# Designing a nanobody against a Bacillales FeS cluster biogenesis protein

Our target is an FeS cluster biogenesis domain-containing protein from Bacillales.

Target sequence: MYFEMTKAAANFYKEELGVQKGEAVRFFVRGGEGFFFGVRKDECEPTDYQLKYNEVTFFIKPDDAWLYDGKKLVYQADNDKVGLLKA

Starting nanobody, numbered sequentially along the chain: QVQLVESGGGLVQAGDSLRVSCAGSGFTSPIIAMGWFRQAPGKEREFVASIFMNGRTDYADSVRGRFTISRDNAESMMYLQMNSLKPEDTAVYYCAALDEDRVLKGYGGKFAYWGQGTQVTVSS

Predicted starting complex, target first:
Amino acid sequence: MYFEMTKAAANFYKEELGVQKGEAVRFFVRGGEGFFFGVRKDECEPTDYQLKYNEVTFFIKPDDAWLYDGKKLVYQADNDKVGLLKA
Amino acid sequence: QVQLVESGGGLVQAGDSLRVSCAGSGFTSPIIAMGWFRQAPGKEREFVASIFMNGRTDYADSVRGRFTISRDNAESMMYLQMNSLKPEDTAVYYCAALDEDRVLKGYGGKFAYWGQGTQVTVSS
């Protein structure tokens, strides 16, 4: 599993979600009709794929890895959003 | 260009089964998800079912247990098997798809491609 993100992207999510000390951020795949790329605060497990930026743990569960493998998250100033790009 | 073409709609009796199909073409990146939506006269379009490239499926509560979404090994054909049909299932059924390129444009990936629809009518 290869996945990365820029520090700017990590900071974007830390601020957007109001991440507190000890909380972790999950990237997941939503179901149904909604927004398929999902981001939320959630509980990390030892078997999850983890990254740490600015004392925040970001993680992807194995069941979601198929979307994120070989990708990177990059903050895109032009539209004030984070984009998922090929790494 | 991506095209989705539905087929298999028709008029059936309550309690009957019907299978609708979606043929996709023109994809230049992997298909992340495909799904079925429906719209009855005077109502908003609603989600019916979806299937992801890893095989995960999701269903609206109103069809769970009666409808089954599937796709063949080619991944460009998708099916909806509709059992125990009710008059309330009467609608135009739309195929929808999302590919990797649309996800990589960074907006979380709503269904980006839509078919023309196929009419399903269930009479009592």

Every structure and effect on binding here is computed from a model of the interface, not measured.

## Round 1: R56I, D58F, Y107F

With R56I, D58F and Y107F, we expect a weaker binder. In the starting design, our reference, CDR2's Arg56 hydrogen-bonds to the backbone of target Val29, which isoleucine's side chain cannot do. That may matter, but the variant has no reliable modelled position to inspect.

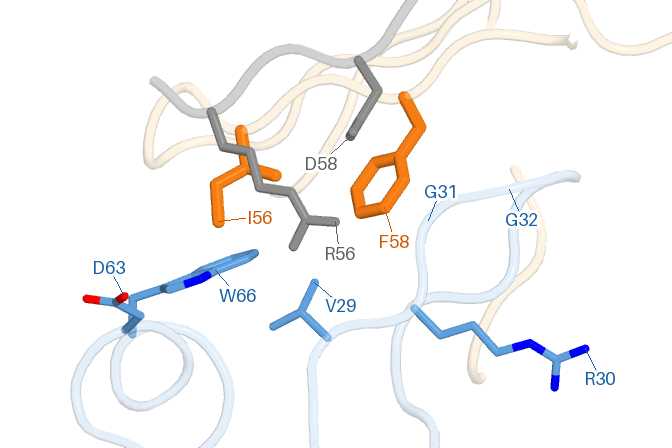
D58F and R56I near target Val29, Gly31 and Gly32, with old side chains gray, new ones orange and target residues blue. The close-ups each come from a single predicted structure, whose polar contacts are dashed; the text follows the consensus of the predictions, so the two can differ.

## Round 2: F52Y, F111L

F52Y with F111L is computed to be unfavorable. The reference's Phe52 rests against target Val29, Gly31, Phe36 and Trp66, and its Phe111 also meets Phe36. An added hydroxyl or a lost ring could disturb this largely nonpolar packing, though the new arrangement is uncertain.

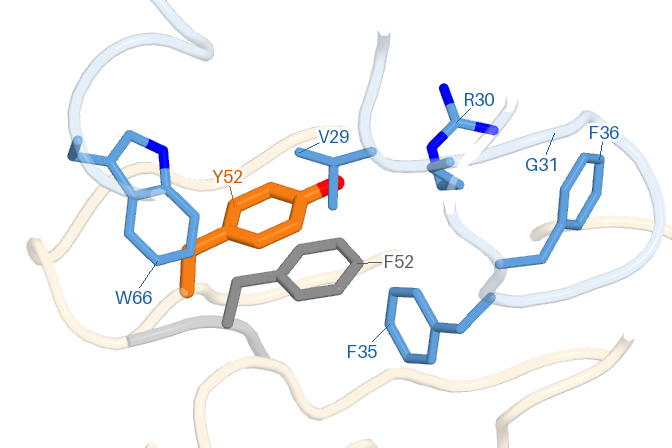
F52Y beside target Val29, Gly31, Phe36 and Trp66.

## Round 3: E100D, V103L, Y107I

The CDR3 mutations E100D, V103L and Y107I leave predicted affinity about level. The shorter Asp100 keeps the salt bridge to target Lys71, and Leu103 settles against target Leu67. Ile107 finds no lasting partner, and binder Gly109 loses its backbone hydrogen bond to target Phe36.

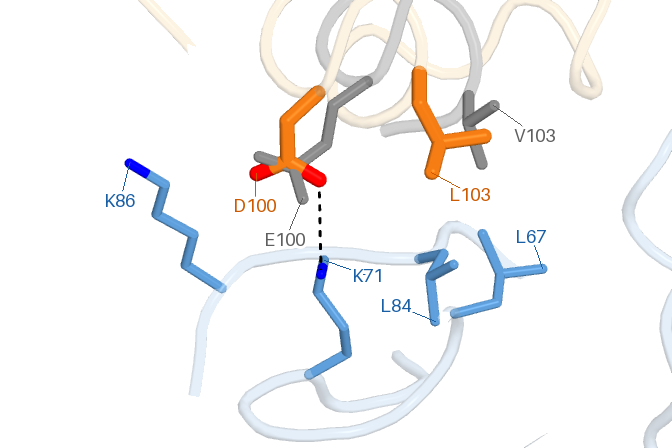
V103L and E100D with target Leu67, Lys71 and Leu84.

## Round 4: G109S

G109S ranks about the same as the reference. Serine still hydrogen-bonds to the backbone of target Phe36 and now lies against Phe35 and Phe36. Extra contact does not always bring a predicted gain.

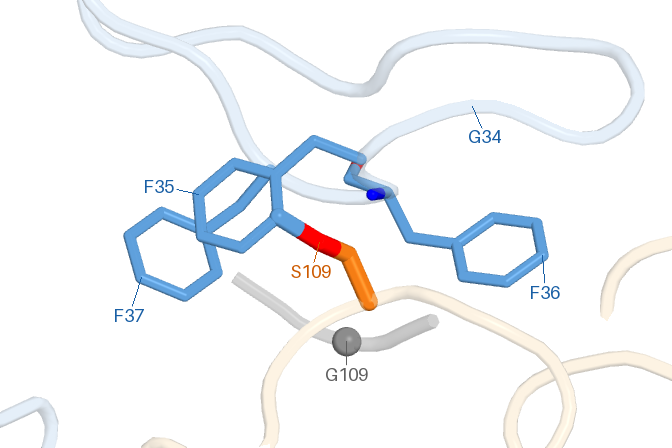
G109S alongside target Phe35 and Phe36.

## Round 5: S50T, F52N, D58N

Together, S50T, F52N and D58N give a large predicted loss, with no trustworthy placement. Binder Ser50 and Asp58 only grazed the target's glycine-rich loop, so I suspect polar asparagine replacing the well-packed Phe52. We cannot separate the mutations, however.

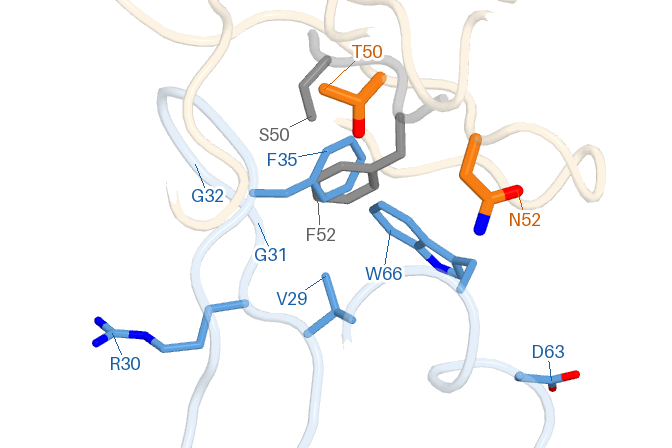
F52N and S50T near target Gly31, Gly32 and Trp66.

## Round 6: R56K, K110N

R56K with K110N ranks worse. Lysine keeps the charge at binder position 56, but may not reproduce arginine's hydrogen bond to target Val29. Binder Lys110 only brushed target Gly34 and Phe36. Without a dependable model of this complex, the cause stays open.

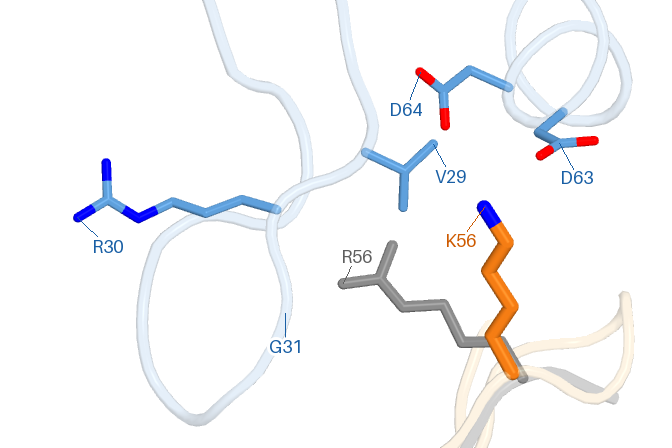
R56K near target Val29, Asp63 and Asp64.

## Round 7: F52L, G108S

For F52L and G108S, predicted affinity rises, and we have a new reference. Leu52 keeps target Phe36 and Trp66 but releases Val29 and Gly31. Position 108 trades its backbone hydrogen bond with target Phe37 for contact with Phe35.

Nearby, binder Ser50 and Asn54 gain hydrogen bonds to the backbones of target Gly32 and Asp63, respectively. Perhaps the smaller leucine lets CDR2 settle closer, although Ser108 may contribute too.

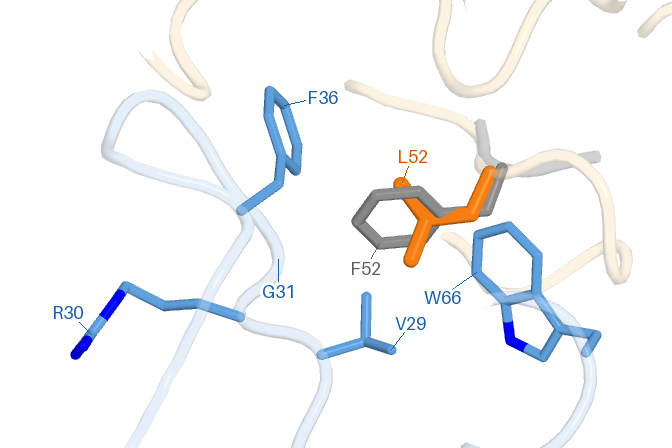
F52L among target Val29, Gly31, Phe36 and Trp66.

## Round 8: S50D, V103S

S50D and V103S are computed to be strongly unfavorable. Asp50 preserves the hydrogen bond to target Gly32, but may be costly to bury. Ser103 gives up valine's contact with target Phe37, and binder Leu104 loses target Leu84, suggesting that CDR3's hydrophobic grip loosens.

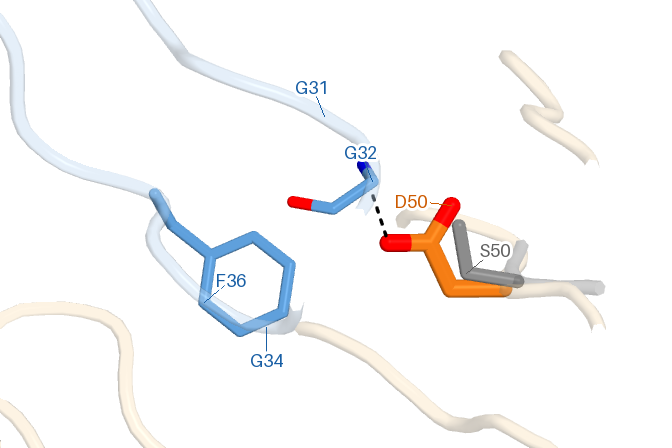
S50D beside target Gly31 and Gly32.

## Round 9: L98M, G106H, G109N

L98M, G106H and G109N make little predicted difference, so the reference stands. Met98 meets target Phe36 as leucine did, and His106 stays disengaged. Asn109 hydrogen-bonds along the target backbone from Phe35 to Phe37, and binder Glu100 nestles against target Lys71. Binder Val103 loses Phe37, possibly offsetting those additions.

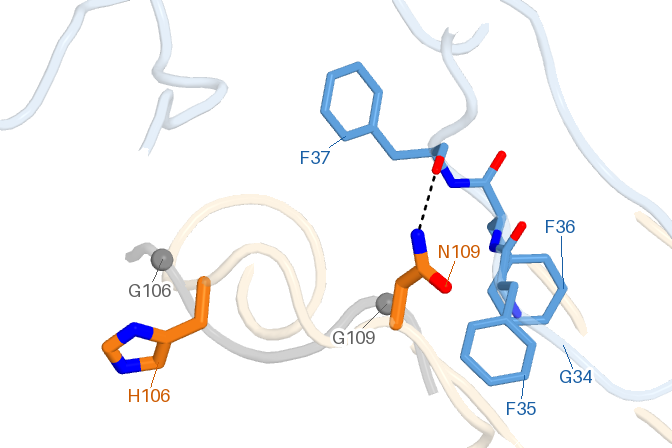
G109N and G106H with target Phe35, Phe36 and Phe37.

## Round 10: M53L, S108N, A112Y

M53L, S108N and A112Y bring a predicted gain and are carried forward. Leu53 keeps methionine's contact with target Trp66, while Tyr112 makes no consistent target contact. Asn108 lies against target Phe36 and Phe37 and hydrogen-bonds to the latter's backbone. Binder Asp58 also gains a backbone partner in target Gly32. Asparagine's longer polar reach is a plausible explanation, but is not tested alone.

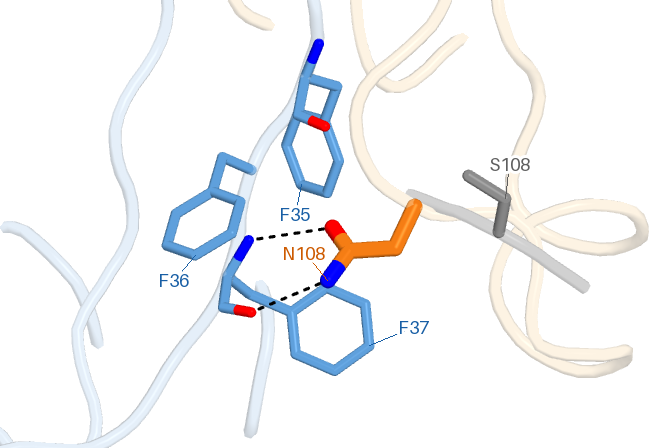
S108N against target Phe35, Phe36 and Phe37.

## Round 11: L52K

With L52K alone, predicted affinity falls sharply, and the binder cannot be placed with confidence. In the current reference, Leu52 sits against target Gly31, Phe35 and Trp66. These neighbors probably compensate poorly for burying a charge, which fits the losses in rounds with tyrosine and asparagine here.

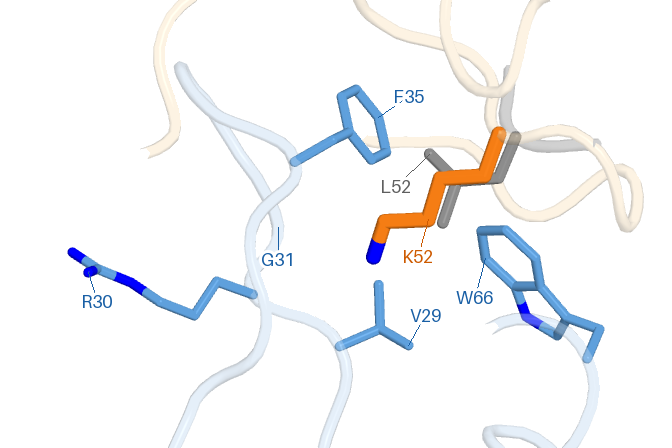
L52K near target Gly31, Phe35 and Trp66.

## Round 12: N54H, D58N, V103D

N54H, D58N and V103D rank far worse, leaving no credible binding geometry. In the reference, Asn54 hydrogen-bonds to target Asp63 and touches Trp66, Asp58 bonds to Gly32, and Val103 contacts Phe35 and Phe37. Acid beside those rings seems a poor match, though either CDR2 mutation could share the blame.

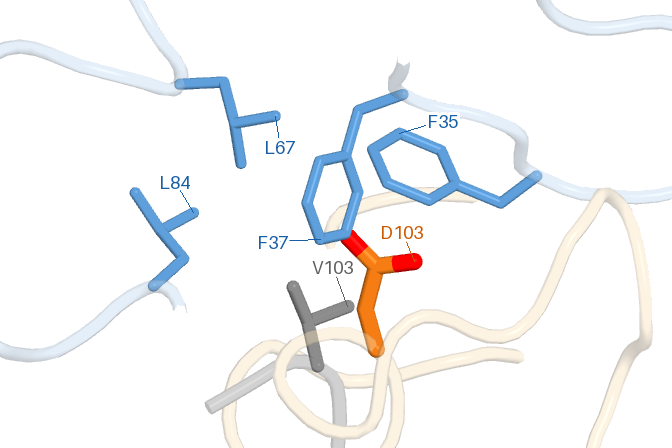
V103D laid onto the reference's pose, near target Phe35 and Phe37.

## Round 13: S50A, E100D, L104I

We expect a much weaker binder from S50A, E100D and L104I. Ala50 cannot keep serine's hydrogen bond to target Gly32. Ile104 retains target Lys71 and Lys86 but loses Leu84 and Leu85, although binder Val103 picks up Leu84. Binder Ile32 and Ala33 let go of target Phe35, and framework Phe37 leaves target Glu33.

Asp100 keeps its salt bridge and was tolerated in round 3, so the other mutations seem likelier causes.

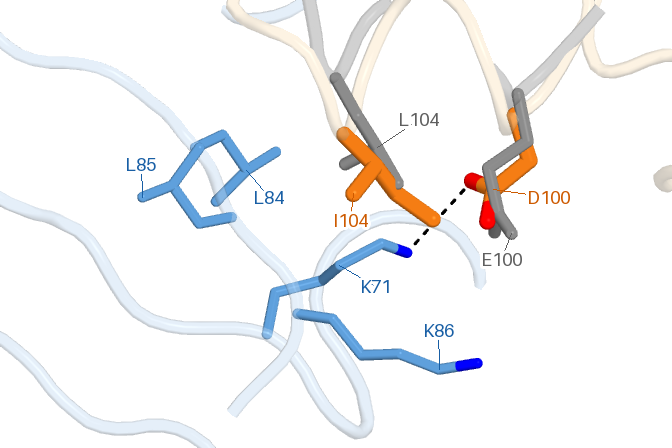
L104I and E100D with target Lys71, Leu84, Leu85 and Lys86.

## Round 14: R56N, N108W

R56N and N108W produce a predicted loss. Asn56 forfeits both the Val29 hydrogen bond and the salt bridge that the reference's arginine makes with target Asp64. Trp108 spreads over target Phe37, Val82 and Gly83 but drops the backbone hydrogen bond, and binder Asp58 loses its bond to Gly32. The added bulk apparently does not compensate.

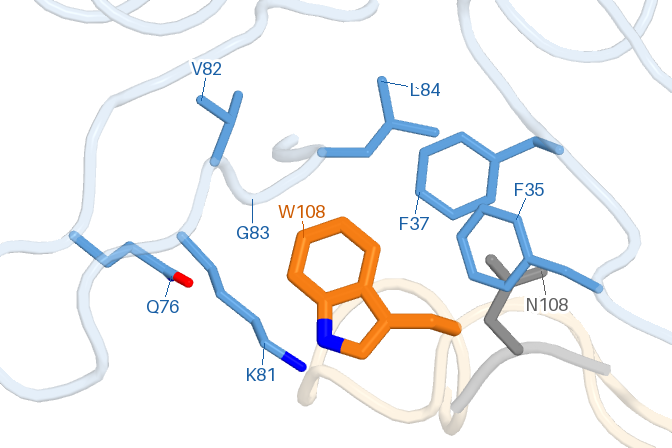
N108W near target Phe37, Val82 and Gly83.

## Round 15: L53G, R56I, D58Y

L53G, R56I and D58Y are computed to be unfavorable. Gly53 scarcely reaches target Trp66, and Ile56 loses arginine's partners. Tyr58 does engage the target loop, touching Gly31 and Gly32 and hydrogen-bonding to Gly31's backbone, but that seems insufficient to cover the losses.

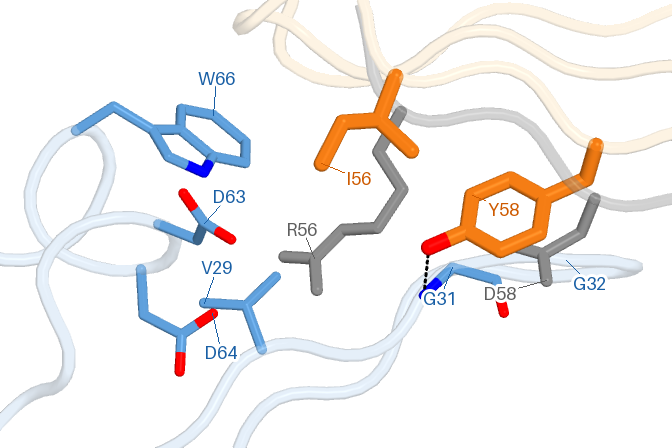
D58Y and R56I near target Val29, Gly31, Gly32 and Asp64.

## Round 16: A33Y

A33Y, in CDR1, ranks better and becomes the reference. Alanine touched only target Phe35. Tyrosine keeps that contact, extends over Gly34 and hydrogen-bonds to the backbone of Gly32. The gain belongs to this mutation, probably because a flat ring with a hydroxyl suits the exposed backbone of a glycine-rich loop.

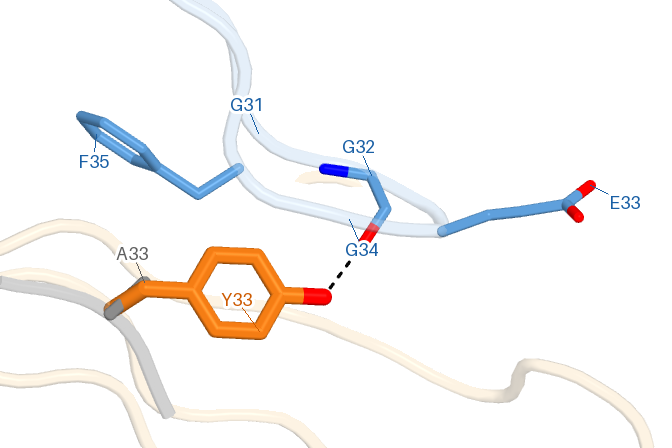
A33Y beside target Gly32, Gly34 and Phe35.

## What this target wants

The best design combines A33Y, F52L, M53L, G108N and A112Y. It ranks far better than the start, with a confidently predicted interface.

Final sequence: QVQLVESGGGLVQAGDSLRVSCAGSGFTSPIIYMGWFRQAPGKEREFVASILLNGRTDYADSVRGRFTISRDNAESMMYLQMNSLKPEDTAVYYCAALDEDRVLKGYNGKFYYWGQGTQVTVSS

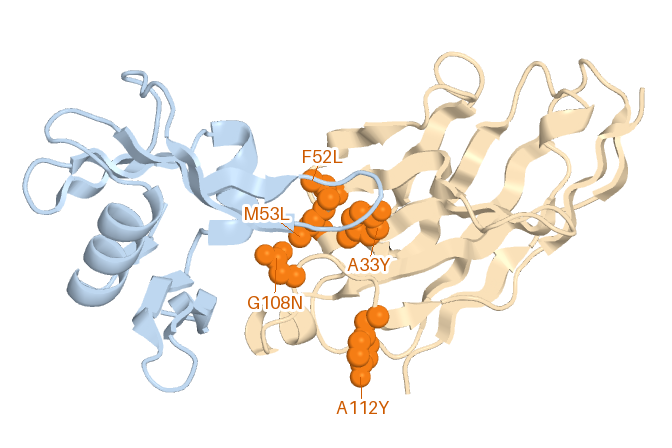
The final complex, with the target pale blue, the binder pale orange and side chains that differ from the start as orange spheres.

The predictions favor hydrogen bonds to the target's backbone: binder Tyr33, Ser50 and Asp58 to Gly32, Asn54 to Asp63, Gly109 to Phe35, and Asn108 to Phe37. They also favor Arg56, which reaches both target Val29 and Asp64, and an acid at binder position 100 facing target Lys71.

Around target Phe35, Phe37 and Trp66, they favor nonpolar side chains: binder Ile32, Leu52, Leu53, Leu98 and Val103. Binder Leu104 covers target Leu84, and framework Phe37 and Phe47 meet target Glu33.

Above all, avoid lysine at binder position 52. Polar residues at 52 or 103, and replacements of Ser50, Arg56 or Asp58, also consistently accompany predicted losses. Most of that evidence comes from combined mutations, so each position's share remains uncertain.